A binder for this site on an N-acetyltransferase has to cover exposed aliphatic and aromatic side chains, most of them on helices, while accommodating the charged groups beside them. Burying nonpolar surface is generally favorable, but taking water away from a charge is costly unless a partner replaces it. The problem is to meet both demands with one small fold, here a helical minibinder of 87 residues.

Target sequence: MIRKYQKSDLDALMQIWLEGNLDAHDFIDPSYWHDNYELVKKELPNAQLYVDEEEGEIAGFVGMQGDYIAGIFVKRDYRCRGIGEKLIDFLKLRHDKLQLSVYEKNEAAISFYQNRGFKLVKKEIDQETGVADCLMEWDAYKLCLGIYNKYFFTMD

Starting binder sequence: QDKKKFEKLFDELLEVLVKKAKEDGDEEMLAIIDEYEYLAKKQKEEDGNYEAFPVQFYIAPDLIEQVHKSKNKEGKKILKKIMKLLQ

This is the structural model for those sequences.
């Protein structure tokens, strides 16, 4: 069940955040994530946070800044159960546009978002890590227009 | 202001689709419209100041595809108006 963040969730969310970044970003020195742990712990409650709770456990969460997905994370034991898609669908019912950034080397994440209607918008180098970063966007209007044009091409 | 025009056109679309679906026995179209109504009601109850626009765009791909499959010419006309409005 997806619910709003509670203050008591913070320690569990931080463990999921650290675990997720270490697992997904082996091309970045692990010390980067450890060194930023306390800063993230301090700043995470300032985001708009939604938590997926399964059988009394936090299975995953998403942090939002307006239409921007600052991060989406699934606990290791809960991966491959559709929780990431469940969180994305929750957002799609509440937003007409979503954006996020994904490291170019994180091919699994890029594929995950592409399969869910996100498109690559631009690439740039992340100044902090020196690694290529991809801005991806899902736009409900552009998606619907594309589907309309697929079926109802007009010569106007 | 464009949101109000969009919402009016979307309501007209639904009326046309329901009428034809009932005449033709198009259960797939009726199920799509039932899903939309369920999602819109649920989101209004949970979020309070419900915004219809995201739910409408969430369901619109299925509606567009089903209008094509059912060859609903009146539905196609209204879809064309909606797409021009959003351009």
């Amino acid at each position: 069940m997806i619910r709003k963040y509670q203050k008591s969730d913070l320690d569990a969310l931080m463990q999921i955040w650290l675990e997720g970044n270490l697992d997904a970003h082996d091309f970045i020195d692990p010390s980067y994530w450890h060194d930023n742990y306390e800063l993230v712990k301090k700043e995470l409650p300032n985001a708009q946070l939604y938590v997926d709770e399964e059988e009394g456990e936090i299975a995953g969460f998403v942090g939002m800044q307006g239409d921007y997905i600052a991060g989406i994370f699934v606990k290791r034991d809960y991966r491959c159960r559709g929780i990431g898609e469940k969180l994305i669908d929750f957002l799609k019912l509440r937003h007409d546009k979503l954006q996020l950034s994904v490291y170019e080397k994180n091919e699994a994440a890029i594929s995950f978002y592409q399969n869910r209607g996100f498109k690559l918008v631009k690439k740039e180098i992340d100044q902090e890590t020196g690694v290529a970063d991809c801005l991806m966007e899902w736009d409900a209007y552009k998606l619907c227009l594309g589907i309309y044009n697929k079926y109802f091409f007009t010569m106007d | 202001q464009d949101k109000k025009k969009f919402e009016k056109l979307f309501d007209e679309l639904l009326e046309v689709l329901v009428k034809k679906a009932k005449e033709d026995g198009d259960e797939e179209m009726l199920a799509i419209i039932d899903e939309y109504e369920y999602l819109a009601k649920k989101q209004k109850e949970e979020d309070g100041n419900y915004e219809a626009f995201p739910v409408q765009f969430y369901i619109a791909p299925d509606l567009i595809e089903q209008v094509h499959k059912s060859k609903n010419k009146e539905g196609k006309k209204i879809l064309k108006k909606i797409m021009k409005l959003l351009q």

All structures and binding outcomes below are computed predictions, with no measured affinities behind them. Each mutant is compared with the working design, meaning the best sequence so far, which at first is the starting binder.

## Mutant 1: D47Y

The change D47Y is predicted to be deleterious. D47 lies in a binder loop and forms a salt bridge with the target's R94. Tyrosine is larger and uncharged, so loss of that ion pair is a likely cause, although the mutant cannot be placed reliably on the target. The working design keeps D47.

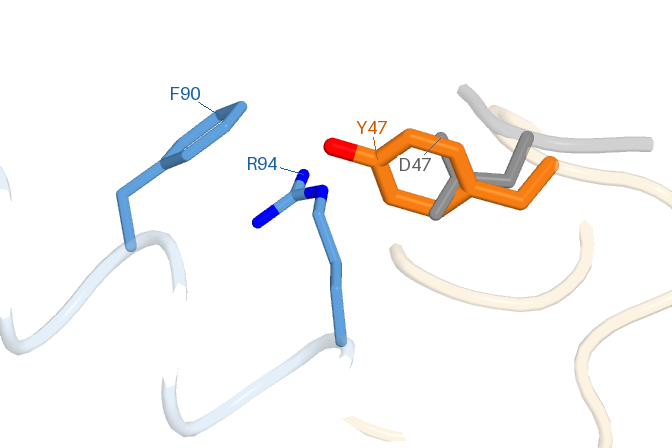
D47Y is laid onto the earlier design's pose near target F90 and R94, with the old side chain gray, the new one orange and target residues blue. Each close-up shows one of several predicted models, with close polar atoms joined by dashes; the text follows the consensus of the predictions, so the two can differ.

## Mutant 2: V55A

With V55A, in helix 3, the binder is predicted to bind more weakly. Valine only grazes the target's L93, and the alanine mutant has no dependable binding geometry. So marginal a contact hardly explains the result, though the two lost methyl groups may support nearby packing. V55 stays.

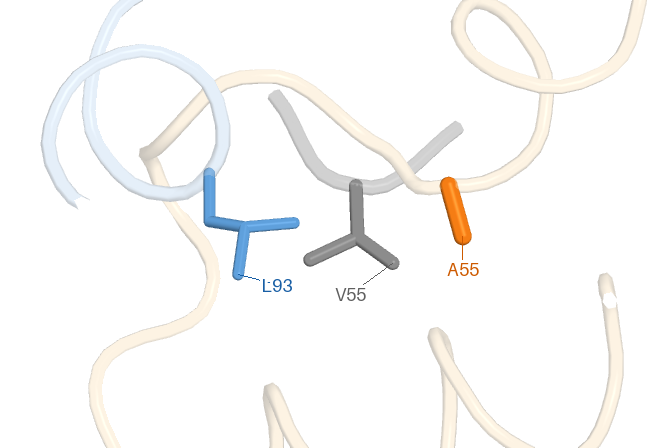
The V55A change is shown beside target L93.

## Mutant 3: E65A

E65A is predicted to be strongly deleterious. Farther along helix 3, E65 rests against the target's Y151. Glutamate is usually thought of as a charge, but its methylene groups can also cover part of an aromatic ring. Alanine probably lacks the reach to do this, though the mutant complex is too uncertain to confirm it. The change is dropped.

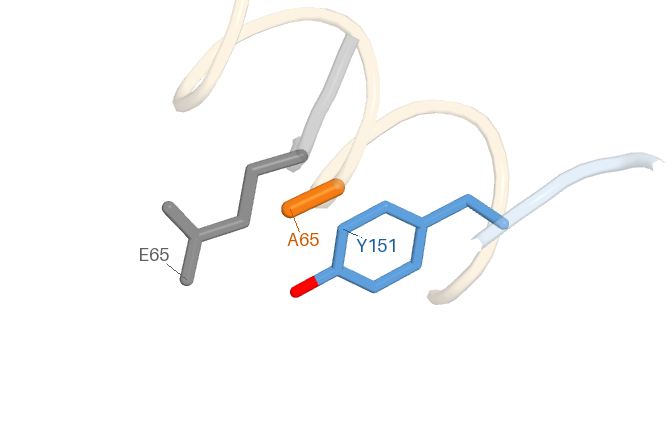
The E65A change is shown beside target Y151.

## Mutant 4: Q43F

Weaker binding is predicted for Q43F. From helix 2, Q43 makes a hydrogen bond to the backbone of the target's L93. A phenylalanine side chain cannot make that bond, and its rigid ring needs more room. With no trustworthy placement for the mutant, the effects of polarity and bulk cannot be separated. The working design is unchanged.

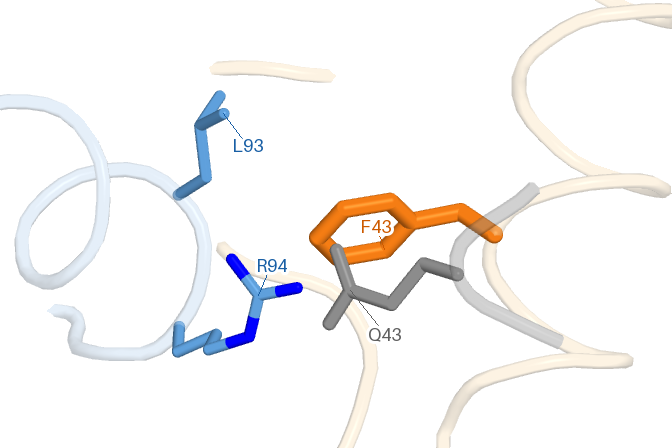
Q43F appears with target residues L93 and R94.

## Mutant 5: E65S

The E65S mutant is predicted to bind more weakly, though the penalty is smaller than for alanine. Its position on the target is again unresolved. Both replacements shorten the side chain that lies against the target's Y151, which suggests that length matters here. Serine's hydroxyl may preserve some useful polarity, but E65 is retained.

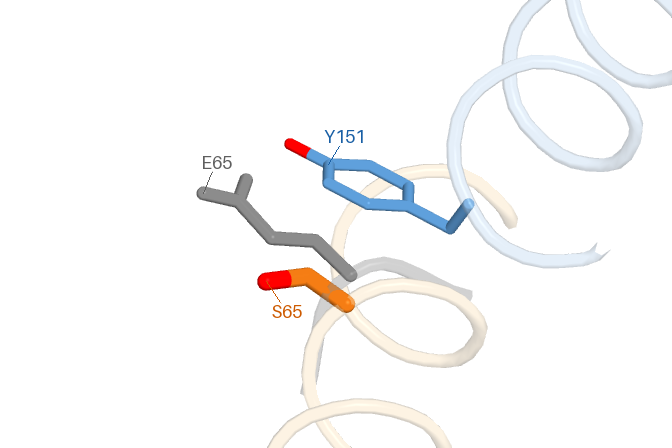
E65S is laid onto the earlier design's pose beside target Y151.

## Mutant 6: F53K

F53K is predicted to weaken binding greatly. This helix 3 phenylalanine makes only glancing contact with the target's D96, which does not account for so large an effect. Lysine might seem a natural partner for aspartate, yet no convincing complex emerges. The ring may instead help to organize the binder's own packing, a role for which a flexible, charged chain is poorly suited. F53 stays.

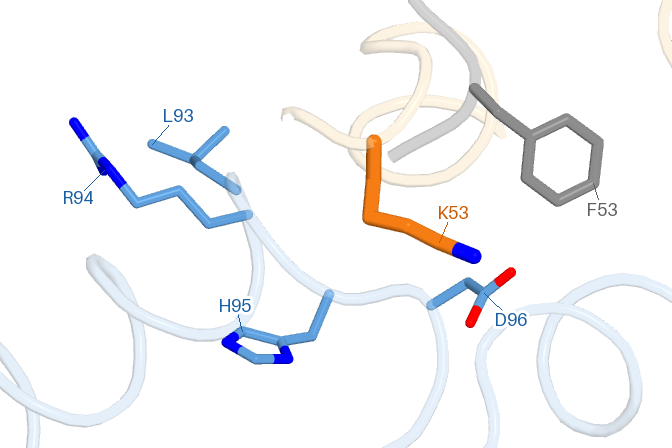
F53K is laid onto the earlier design's pose, with target L93, R94, H95 and D96.

## Mutant 7: Q43T

The change Q43T is predicted to be beneficial. Glutamine's hydrogen bond to the backbone of target L93 gives way to packing between threonine and target R94. Elsewhere, binder I64 loses contact with target C144.

Taken with Q43F, this result suggests that the hydrogen bond is dispensable and that size or shape matters more: a compact polar residue seems to fit where an aromatic ring does not. Q43T enters the working design.

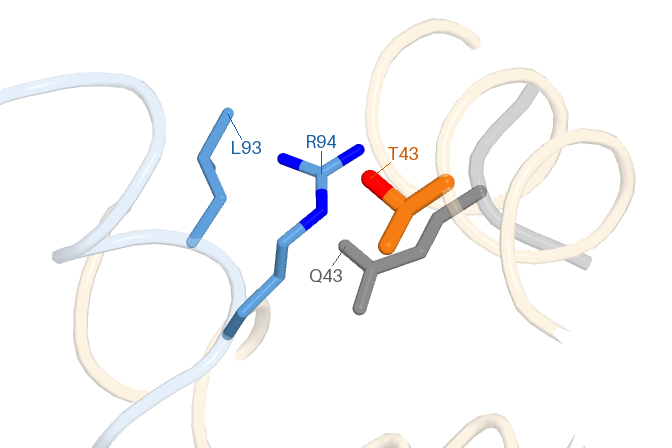
Q43T appears with target residues L93 and R94.

## Mutant 8: Q1M

With Q1M, the binder is predicted to bind more tightly. Its N-terminal glutamine lies against the target's Y141 and forms a hydrogen bond with it, whereas methionine makes no persistent target contact. Meanwhile, binder I64 regains its contact with target C144. The local contacts do not explain the gain, although releasing the terminus may let helix 3 settle better. The working design now carries Q1M and Q43T.

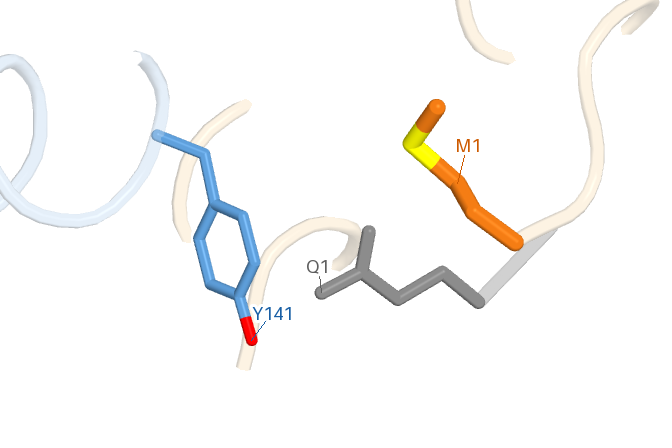
The Q1M change is shown with target Y141.

## Mutant 9: K80H

K80H is predicted to be neutral. In helix 4, K80 forms a salt bridge with the target's terminal residue, D156. Histidine instead makes a hydrogen bond to target Y148. One polar interaction may compensate for the other, or both may contribute little in competition with water. The change is not carried forward.

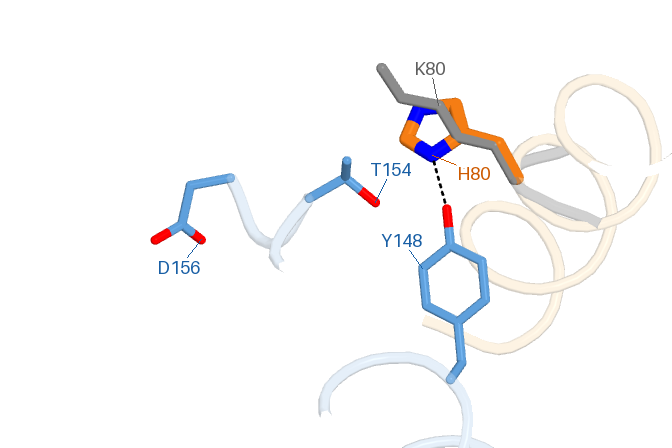
K80H is shown among target residues Y148, T154 and D156.

## Mutant 10: P54V

Much weaker binding is predicted for P54V. Early in helix 3, P54 nestles against the target's L93, R94 and H95. Valine holds no lasting contact there, and the binder shifts on the target. Binder L39 leaves target L93, and binder E46 and D47 both lose their salt bridges to target R94.

In the new arrangement, binder N49 forms a backbone-to-backbone hydrogen bond with target L93, touches R94 and hydrogen bonds to D96, apparently without making up the loss. Proline's ring restricts the backbone as well as supplying a compact nonpolar surface, so it probably sets a local shape that valine cannot reproduce. P54 is kept.

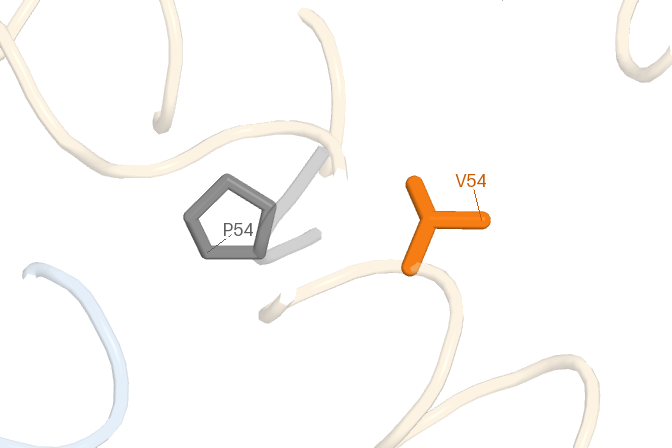
P54V is shown with the old binder laid onto the new pose and no target residue close enough to draw.

## Mutant 11: Y58E

The Y58E change is predicted to be deleterious. From helix 3, tyrosine spans the target's K92 and L93, while glutamate touches only L93 and gains no salt bridge to the lysine. Two more distant contacts also disappear, binder I64 with target C144 and binder V67 with target F152. The broad ring may therefore help to seat the whole helix. Y58 remains in the working design.

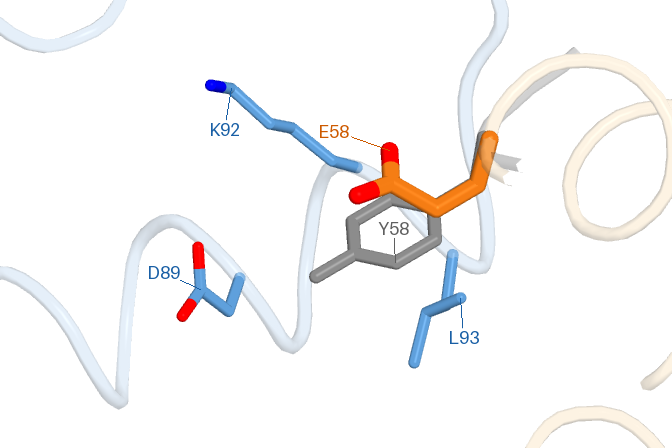
Y58E appears with target D89, K92 and L93.

## Mutant 12: K80E

Reversing a charge with K80E leaves predicted binding about the same. The salt bridge to target D156 is lost, and glutamate merely brushes target Y148. Since lysine, histidine and glutamate fare alike, the simplest inference is that this ion pair contributes little. The working design keeps K80.

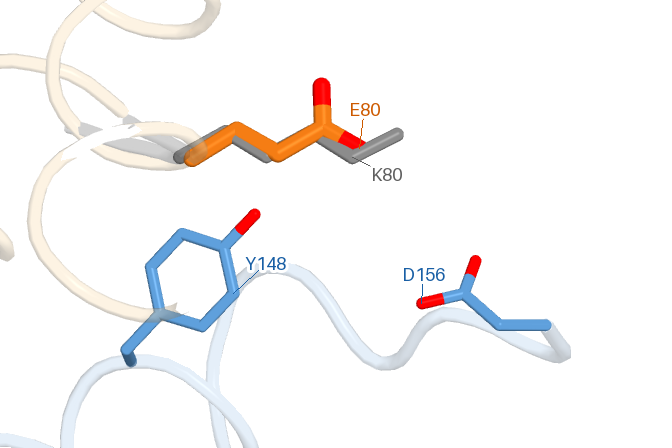
K80E appears with target Y148 and D156.

## Mutant 13: D47Y

D47Y, now made in the presence of Q1M and Q43T, is again predicted to be deleterious. This time the contacts can be compared directly. Aspartate both lies against the target's R94 and pairs with its charge, while tyrosine preserves only the packing. That difference supports the idea that negative charge is what counts at this loop position, and D47 is retained.

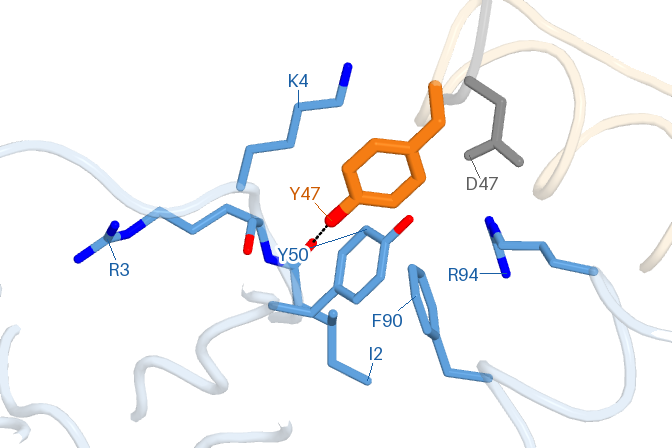
D47Y is shown with target I2, R3, K4, Y50, F90 and R94.

## Mutant 14: F57L

The F57L mutant is predicted to bind much more tightly. In helix 3, phenylalanine contacts the target's A140, Y141 and C144, and leucine keeps only A140 and Y141. The gains appear farther away: binder H68 forms a hydrogen bond to the backbone of target Y151, and binder L79 reaches target F152.

A plausible reading is that leucine, still hydrophobic but smaller and differently shaped, allows helices 3 and 4 to fit the target better. A residue's own contacts can thus be a poor guide to its value. F57L joins the working design.

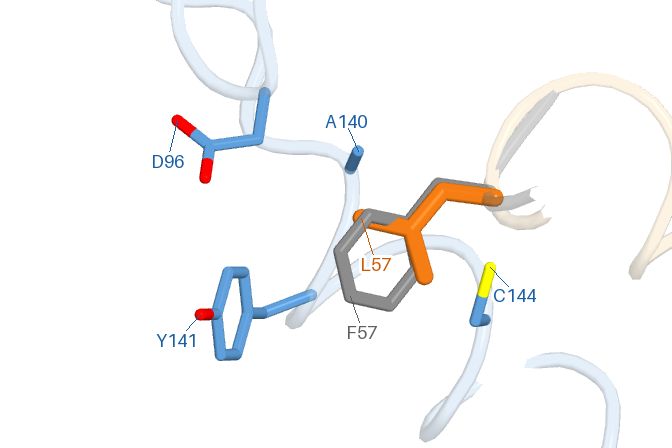
F57L is shown among target residues D96, A140, Y141 and C144.

## Mutant 15: K76M

A neutral effect is predicted for K76M. Both side chains extend from helix 4 to lie against the target's F152. The mutant also recovers the contact between binder T43 and target R94, which has lapsed in the working design. Lysine's hydrocarbon stem probably serves the ring about as well as methionine does, with the charge playing little part. The change is not adopted.

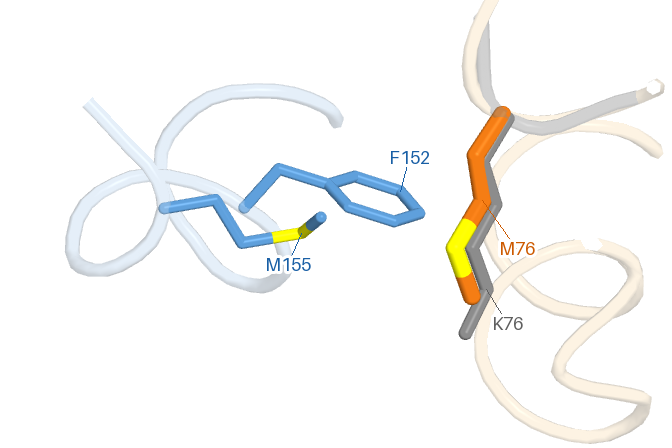
K76M appears with target F152 and M155.

## The resulting interface

The best design overall combines Q1M, Q43T and F57L. It has a confidently modelled interface and is predicted to bind much more tightly than the starting binder.

Final binder sequence: MDKKKFEKLFDELLEVLVKKAKEDGDEEMLAIIDEYEYLAKKTKEEDGNYEAFPVQLYIAPDLIEQVHKSKNKEGKKILKKIMKLLQ

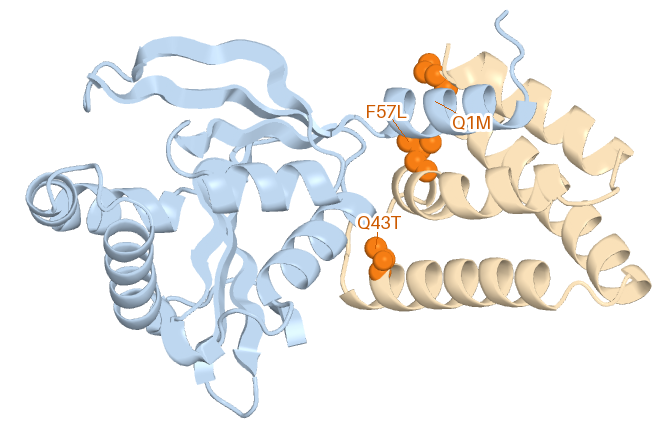
The whole final complex is shown with the target pale blue, the binder pale orange and the side chains that differ from the start as orange spheres.

The predictions favor a binder whose helix 3 carries most of the interface. At its beginning, they prefer aromatic F53, proline at 54, branched V55 and aromatic Y58, which together cover the target from K92 to D96. Position 57 does better with leucine than with phenylalanine against target A140 and Y141. Farther along, the long side chain of E65 meets target Y151. Binder P61, I64 and H68, with L79, M83 and L86 from helix 4, cover much of the remaining nonpolar surface, although no mutant tests them.

At the charged edge, the predictions favor an acidic residue at binder position 47, pairing with target R94 alongside binder E46, and a compact threonine at 43. Methionine is preferred to glutamine at position 1 for reasons that remain unclear, while positions 76 and 80 tolerate the replacements tried. The changes to avoid are shortening 55 or 65, replacing the proline at 54 with valine, putting an aromatic ring at 43 or 47, and exchanging the rings at 53 or 58 for charges merely because an opposite charge lies nearby on the target.